# Antibody Fv variants against a bacterial PD(D/E)XK endonuclease domain-containing protein

The target is a bacterial PD(D/E)XK endonuclease domain-containing protein: MFARVPYADLNSRQRENYNFHKLAARMADYGFNCIRLTDDWQGADFIAVHVDGETFLKVQLKGRLVIDRKYLGKQIYVAFLHGDEAYLYDHDAFVRHLETNGLIGDASVTWHDKGFRSWPSPPAWAITYLQDYRISA

The starting Fv, numbered sequentially along each chain: VH: EVQLVQSGAEVKKPGESLKISCKGSGYDFDEYWIGWVRQMPGKGLEWMGIIDPDDSTIRYSPSFQGQVTISADKSITTAYLQWSSLKASDTAMYYCARESDYAEGTLEYWGQGTLVTVSS VL: DIVMTQTPLSSPVTLGQPASISCRSSQSLLDPDGDTFLSWLQQRPGQPPRLLIYKVSSRASGVPDRFSGSGAGTDFTLKISRVEAEDVGVYYCMQTLKEPYTFGGGTKVEIK

Computed backbone of the complex, before any changes:
Amino acid sequence: MFARVPYADLNSRQRENYNFHKLAARMADYGFNCIRLTDDWQGADFIAVHVDGETFLKVQLKGRLVIDRKYLGKQIYVAFLHGDEAYLYDHDAFVRHLETNGLIGDASVTWHDKGFRSWPSPPAWAITYLQDYRISA
Amino acid sequence: EVQLVQSGAEVKKPGESLKISCKGSGYDFDEYWIGWVRQMPGKGLEWMGIIDPDDSTIRYSPSFQGQVTISADKSITTAYLQWSSLKASDTAMYYCARESDYAEGTLEYWGQGTLVTVSS
Amino acid sequence: DIVMTQTPLSSPVTLGQPASISCRSSQSLLDPDGDTFLSWLQQRPGQPPRLLIYKVSSRASGVPDRFSGSGAGTDFTLKISRVEAEDVGVYYCMQTLKEPYTFGGGTKVEIK
Repeated sequence: MFARVPYADLNSRQRENYNFHKLAARMADYGFNCIRLTDDWQGADFIAVHVDGETFLKVQLKGRLVIDRKYLGKQIYVAFLHGDEAYLYDHDAFVRHLETNGLIGDASVTWHDKGFRSWPSPPAWAITYLQDYRISA
Repeated sequence: EVQLVQSGAEVKKPGESLKISCKGSGYDFDEYWIGWVRQMPGKGLEWMGIIDPDDSTIRYSPSFQGQVTISADKSITTAYLQWSSLKASDTAMYYCARESDYAEGTLEYWGQGTLVTVSS
Repeated sequence: DIVMTQTPLSSPVTLGQPASISCRSSQSLLDPDGDTFLSWLQQRPGQPPRLLIYKVSSRASGVPDRFSGSGAGTDFTLKISRVEAEDVGVYYCMQTLKEPYTFGGGTKVEIK
């Protein structure tokens, strides 16, 4: 029988593939077939196609919670894994949430100066927001 | 484990070109920014700029804009720092560093450094 | 550019005694989401820098608990509770709130 391989023993490309397959397996329960792209076509790592034949998501798979001006207006969903949880959120909706709650905007030096912000370790307020966007196993 | 391995020391003359490298391993290379830091002999640290290897977005310190070129090749998990025409004042130690898993922009993993000596 | 000012320039310390290093930024390093973009690096003689502290007070992996960071806004402190021989080196504060990212001038810790 086959032995389990620790994630830590995987190289960079193998980890990338591992993360995609883990996320895609969860999304299958929500009716999505995930199709990997060969490059960052139109800002997406993969397309998620729903069984309804009408819903298509452009998804960026990240190692962390992010916002980036390069995704604005492009109808990008962002997915990331944190612990045993997976999250899939509408990028622009999350940006609007942050603006409404004063967590970014003109006063934020990181967002204003750099045009992006990420949280390698999501803060509690972000986890609270993301509970509605969890992709359950 | 995360490792950044830089190319070896260089001895050059003014006016020559140079491209030094920083190879990352043990992590997903295109998920993390790589920064370059200069340390002139006996001096402190100076941030030169960063690159996102995912889309090749580059941000330079104004002091280094136009003086060096930062690039990356994610297919071989390598970042580069390049001069088209070296000056004696470019003599320094050059470090690459990867951002932290804990805090955006914080430089956590460092290469061993590449000593560049530029003299007549 | 955000200017980072460290004091003292040099800190000779008796083994087992504490050391305290101050860093002051020319503007607040706090972002609206509550994060403060201040870190501390250690550079031992002949070695690359090493991350000690991120977000003011959080220790990086493998950093002994004798290192602690504190502060807020524009004033920050790194403390070594009991200096050991391996703590000799130069310590830098660094801000990553606004580009260009900037370092303090460094504080040399040495055994007297």

Every structure and binding outcome here comes from computation, not from experiment.

## Step 1: VL Phe37Thr

VL Phe37, in CDR-L1, rests against target Thr110 and Arg117. Replacing it with threonine is predicted to weaken binding sharply, so the starting design remains the incumbent. The variant cannot be placed reliably on the target, which leaves no new contacts to interpret. A small polar side chain probably cannot fill the space the ring occupies.

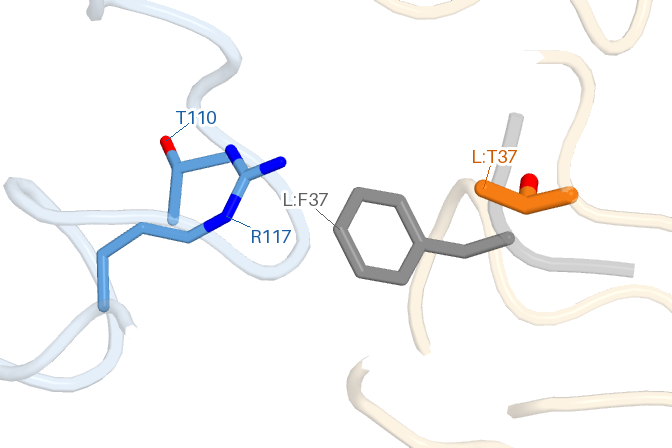
VL Phe37Thr, with the old side chain in gray, the new one in orange, and target Thr110 and Arg117 in blue. Only one of the repeated predictions is pictured each time, with dashes for its possible hydrogen bonds; the text goes by what most predictions agree on, which may be fewer bonds.

## Step 2: VL Asp31Glu

In CDR-L1, VL Asp31 hydrogen-bonds to target Ser108, Thr110 and the Val109 backbone, and forms a salt bridge with Arg117. With glutamate, predicted affinity increases, and this variant becomes the incumbent.

VL Glu31 keeps those hydrogen bonds, adds one to the target Thr110 backbone and lies against Ser108, but gives up the salt bridge. Elsewhere, VL Asp33 gains contact with target Trp125, while VH Tyr32 loses target Arg64 and VH Asp52 loses target Lys70. The extra methylene likely lets the carboxylate settle better against target residues 108 to 110.

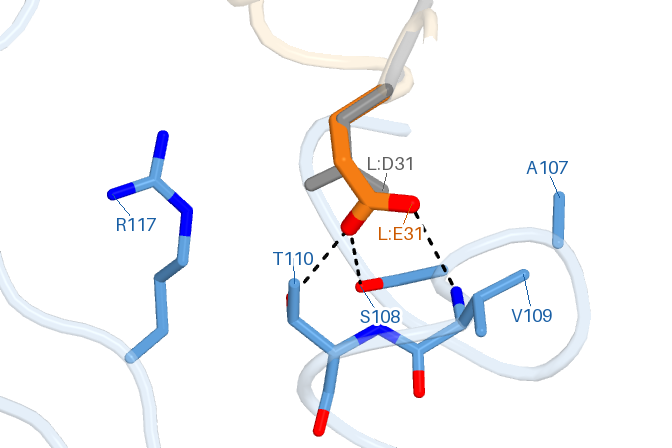
VL Asp31Glu beside target Ser108, Val109, Thr110 and Arg117.

## Step 3: VL Phe37Tyr

This mutation adds a hydroxyl to the ring lying against target Thr110 and Arg117. The modelled interaction gets weaker, and phenylalanine stays. Tyrosine still meets Thr110 but hydrogen-bonds to Arg117 instead of packing against it, and VL Lys98 loses a salt bridge to target Asp113. Together with the threonine result, this suggests that the site prefers a plain nonpolar ring.

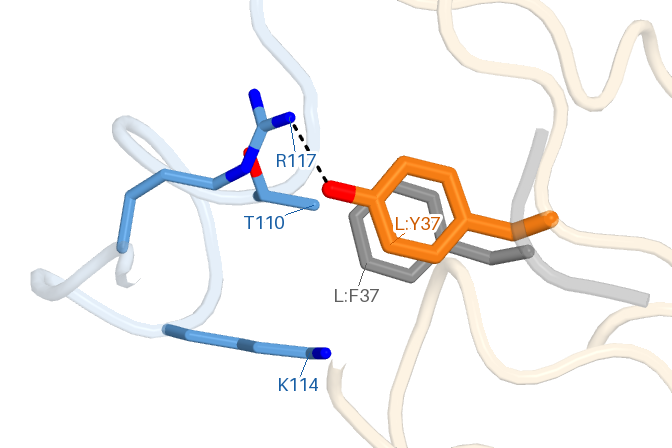
VL Phe37Tyr with target Thr110, Lys114 and Arg117.

## Step 4: VH Glu104Arg

VH Glu104, in CDR-H3, lies along target Arg117 and Ser118, forming a salt bridge with the first and a hydrogen bond to the backbone of the second. Predicted affinity is far lower with arginine, and the mutation is dropped. No dependable bound arrangement emerges, but the likely problem is that a bulky positive side chain now faces the positive Arg117.

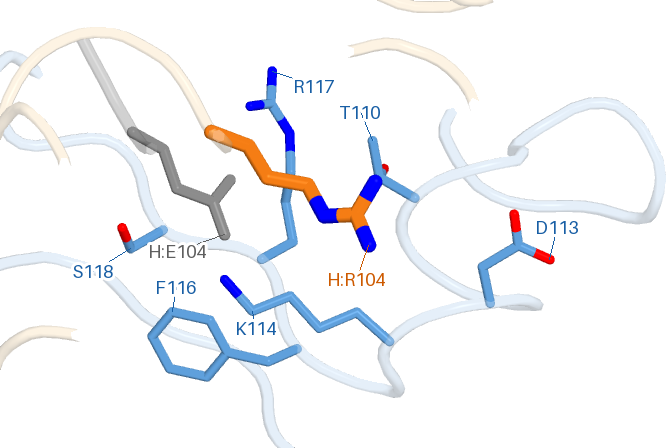
VH Glu104Arg near target Lys114, Phe116, Arg117 and Ser118.

## Step 5: VH Tyr102Ile

Also in CDR-H3, VH Tyr102 only grazes target Pro120. Isoleucine leaves predicted affinity essentially unchanged, so the incumbent stands. The new side chain is just as marginal. CDR-H1 gains contacts with target Arg15, Lys62 and Arg64, while other loops lose contacts with Phe116 and Asp113. This position seems to contribute little with either residue.

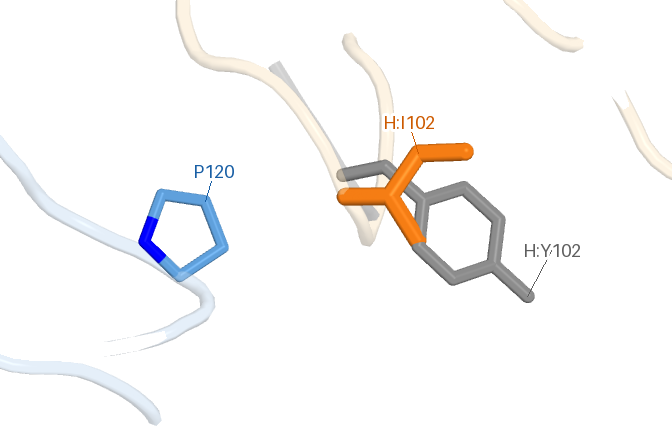
VH Tyr102Ile next to target Pro120.

## Step 6: VL Asp33Asn

VL Asp33, in CDR-L1, forms a salt bridge with target Arg117, hydrogen-bonds to Trp119 and touches Leu103 and Trp125. On changing it to asparagine, the modelled interface deteriorates badly, and aspartate is retained.

Of those contacts, only the one with Leu103 survives. Nearby packing loosens too, including that of VL Phe37 against target Arg117 and VH Glu104 against target Ser118. Because asparagine is nearly the same size as aspartate, the missing charge is the most plausible cause.

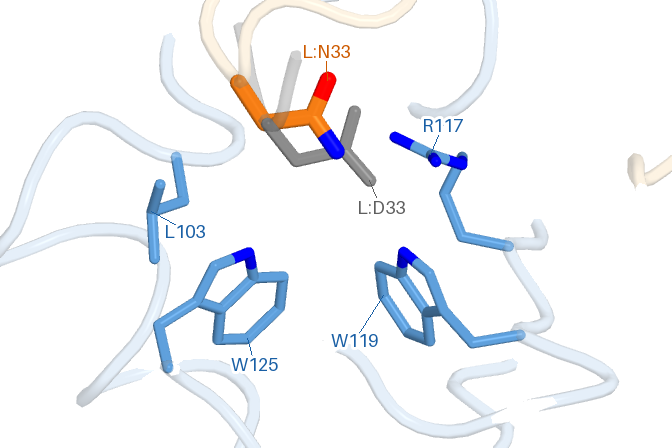
VL Asp33Asn among target Leu103, Arg117, Trp119 and Trp125.

## Step 7: VH Trp33Phe

VH Trp33, in CDR-H1, leans on target Phe116. With phenylalanine, the modelled interaction is about as strong, and the incumbent keeps tryptophan. The smaller ring still reaches Phe116, amid mixed gains and losses in neighboring loops. Either aromatic side chain appears able to serve here.

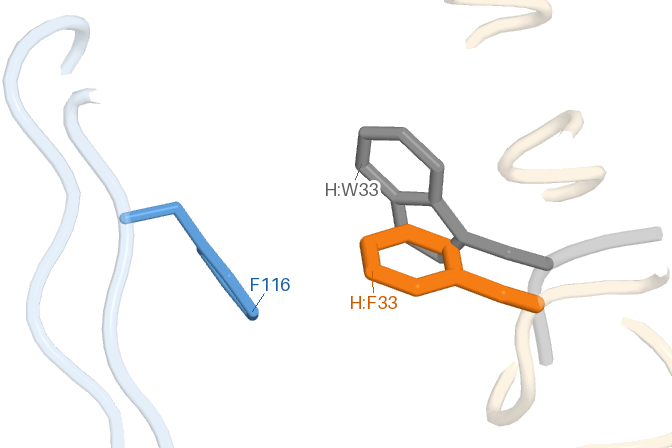
VH Trp33Phe beside target Phe116.

## Step 8: VH Tyr27Phe

VH Tyr27, in CDR-H1, makes only glancing contact with target Arg15. Removing its hydroxyl has no appreciable effect on predicted affinity, and the mutation is not kept. Phenylalanine brushes Arg15 in the same way, suggesting that the hydroxyl does little at the interface.

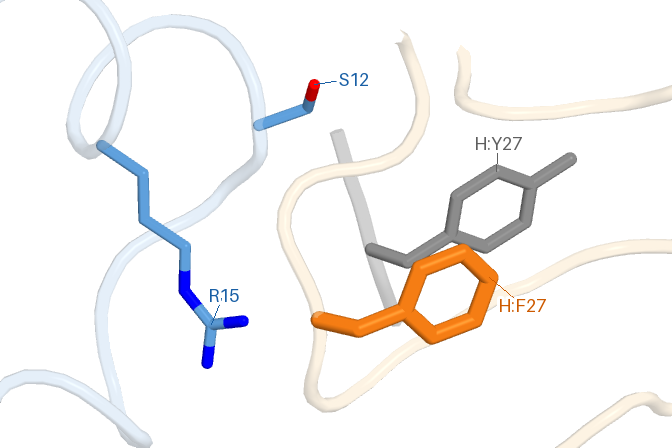
VH Tyr27Phe with target Ser12 and Arg15.

## Step 9: VH Glu31Tyr and VH Tyr32Trp

Two CDR-H1 neighbors change together. VH Glu31 hydrogen-bonds to the backbone of target Gly63, and VH Tyr32 scarcely reaches target Arg64. The pair of mutations is predicted to strengthen binding, and both enter the incumbent.

VH Tyr31 lies over target Lys62 and Gly63, and its backbone hydrogen-bonds to Arg64. VH Trp32 sits against target Arg64 and Pro120. The larger side chains probably cover these loops more fully, although neither mutation is tested alone and the credit cannot be divided.

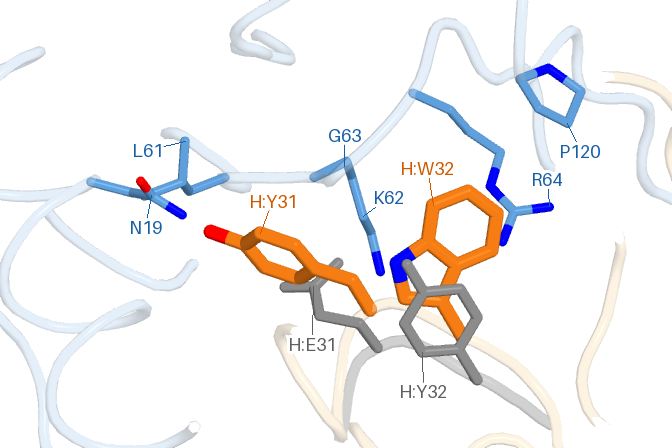
VH Glu31Tyr and VH Tyr32Trp with target Lys62, Gly63, Arg64 and Pro120.

## Step 10: VH Tyr31Phe and VL Pro32Ser

VH Tyr31 covers target Lys62 and Gly63, while VL Pro32, in CDR-L1, nestles against target Leu103, Ala107 and Ser108. With both replaced, predicted affinity holds level, and neither mutation is carried forward.

VH Phe31 keeps the tyrosine's packing and adds target Leu61. VL Ser32 touches target Ala107 and hydrogen-bonds to the Leu103 backbone. Both swaps may be tolerated, or their effects may cancel.

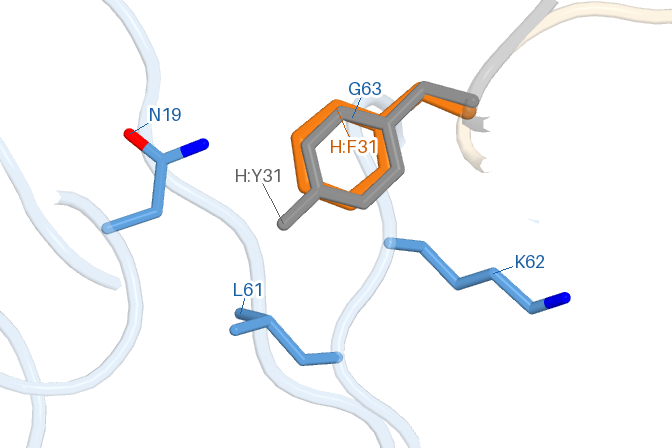
VH Tyr31Phe near target Asn19, Leu61, Lys62 and Gly63.

## Step 11: VH Asp28Thr

VH Asp28, in CDR-H1, hydrogen-bonds to target Tyr7 and rests against Arg15. The modelled interface improves with threonine, giving a new incumbent.

VH Thr28 trades those contacts for packing against target Glu16. Elsewhere, VH Trp33 and VH Arg59 lose contact with target Phe116, and VL Glu31 loses its hydrogen bond to the target Thr110 backbone. Removing a negative charge near Glu16 may help, but the contacts alone do not explain the gain.

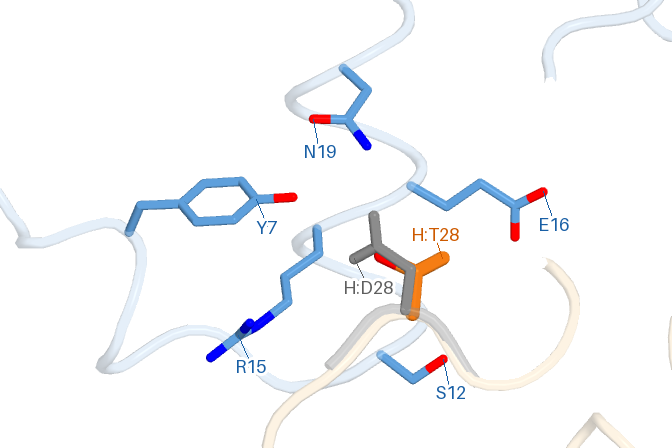
VH Asp28Thr among target Tyr7, Ser12, Arg15, Glu16 and Asn19.

## Step 12: VH Gly26Glu

VH Gly26, in CDR-H1, hydrogen-bonds to target Arg15 through its backbone. Glutamate is predicted to leave binding much as it is, so glycine stays. The backbone bond persists, and the new carboxylate forms no salt bridge with Arg15. A main-chain contact is presumably available to either residue.

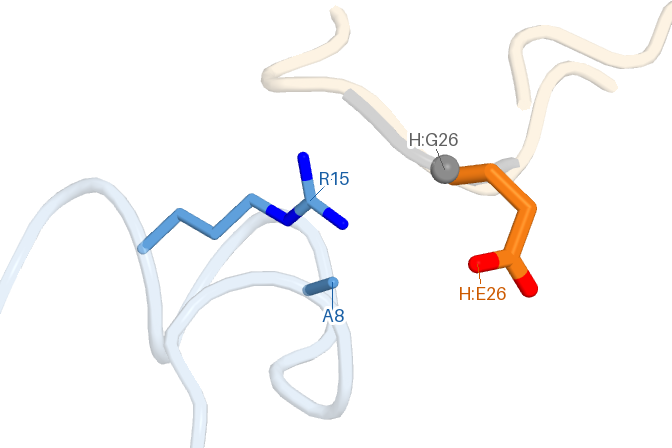
VH Gly26Glu beside target Ala8 and Arg15.

## Step 13: VH Asp30His

VH Asp30, in CDR-H1, holds its negative charge close to target Glu16. Switching to histidine makes no real difference to predicted affinity, and the incumbent is unchanged. Histidine packs against Glu16 and removes the like-charge pairing. The repulsion may be mild to begin with, perhaps because water screens it.

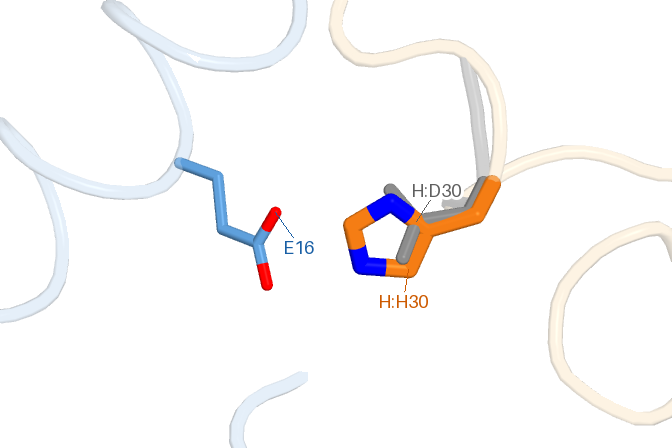
VH Asp30His next to target Glu16.

## Step 14: VL Tyr101Glu

In CDR-L3, VL Tyr101 lies against target Lys114 and hydrogen-bonds to it. The modelled interaction is comparable with glutamate, which is not adopted. VL Glu101 finds no stable partner on the target, and VH Arg59 loses its bond to the target Lys114 backbone. VH Trp33 regains target Phe116, which may compensate, or the tyrosine's contacts may simply be worth little.

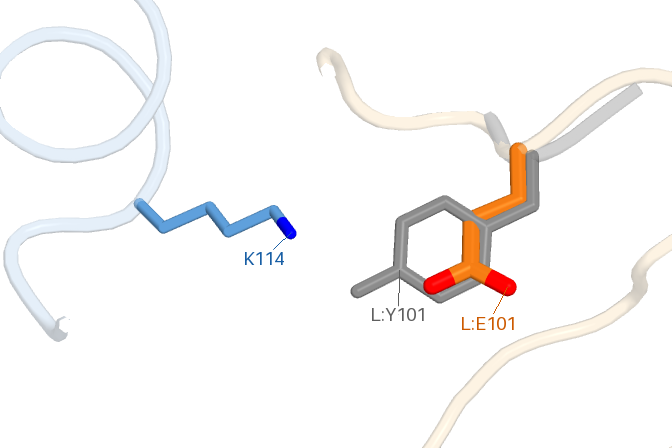
VL Tyr101Glu with target Lys114.

## Step 15: VH Arg59Phe

VH Arg59, in CDR-H2, runs alongside target Lys114 and hydrogen-bonds to its backbone. Predicted affinity hardly moves with phenylalanine, so arginine remains. The ring keeps the packing without the hydrogen bond. VH Trp33 gains contact with target Lys114 and Phe116, while VH Glu104 and VL Thr96 lose polar links to that lysine. Added packing seems to balance the polar losses.

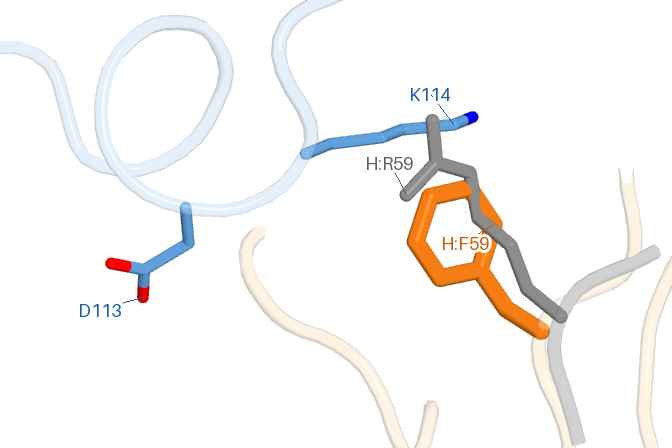
VH Arg59Phe near target Asp113 and Lys114.

## Step 16: VH Tyr27Trp

In the incumbent, VH Tyr27 skims target Ser12 and Arg15. The modelled interface is neither better nor worse with tryptophan, and tyrosine stays. The larger ring makes the same faint contacts. All three aromatics behave alike here, probably because the side chain sits at the rim of the interface.

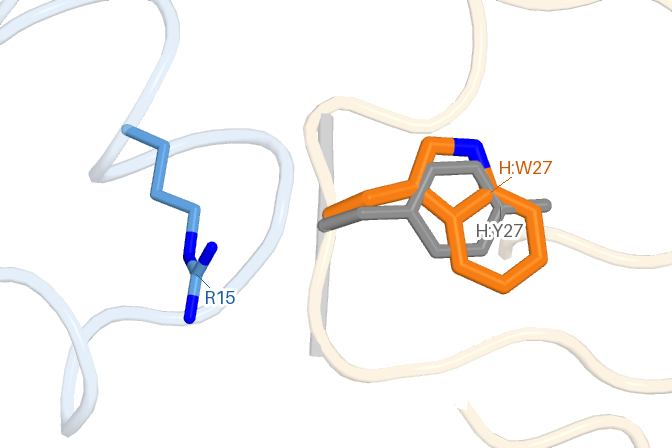
VH Tyr27Trp beside target Arg15.

## The resulting design

The best design in the series carries VL Asp31Glu together with VH Asp28Thr, Glu31Tyr and Tyr32Trp. Its predicted affinity is much higher than that of the start, and its interface is modelled with confidence.

Final sequence: VH: EVQLVQSGAEVKKPGESLKISCKGSGYTFDYWWIGWVRQMPGKGLEWMGIIDPDDSTIRYSPSFQGQVTISADKSITTAYLQWSSLKASDTAMYYCARESDYAEGTLEYWGQGTLVTVSS VL: DIVMTQTPLSSPVTLGQPASISCRSSQSLLEPDGDTFLSWLQQRPGQPPRLLIYKVSSRASGVPDRFSGSGAGTDFTLKISRVEAEDVGVYYCMQTLKEPYTFGGGTKVEIK

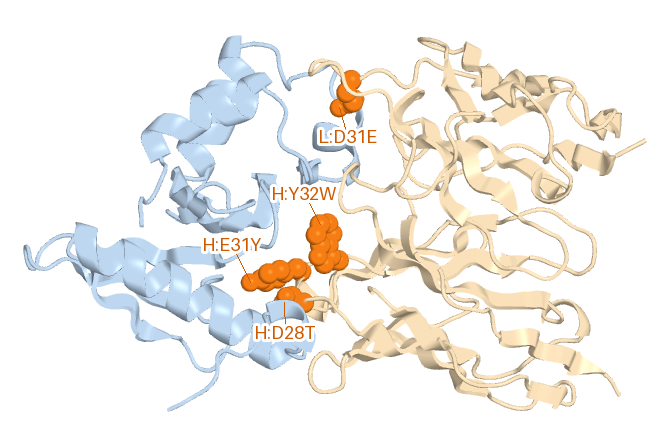
The whole final complex, with the target in pale blue, the binder in pale orange and the side chains that differ from the start as orange spheres.

## What this target wants from a binder

The predictions favor, above all, acidic side chains around target Arg117. VH Glu104, VL Asp33 and VL Asp35 all form salt bridges with it, although the last is never varied. Next to them, the models prefer phenylalanine at VL 37 against target Thr110 and Arg117, and glutamate over aspartate at VL 31 for hydrogen bonding to target residues 108 to 110.

In CDR-H1, they favor aromatics at VH 31 and 32, judged as a pair, over target Lys62 to Arg64 and Pro120. They also prefer threonine to aspartate at VH 28, near target Glu16. VH 26, 27, 30, 33, 59 and 102 and VL 101 accept the substitutions tried without predicted gain, so a visible contact is not necessarily an essential one.

The changes to avoid lie around target Arg117: reversing the charge at VH 104, neutralizing VL 33, or making VL 37 small or hydroxyl-bearing. In that cluster, even a conservative-looking mutation can lower predicted affinity.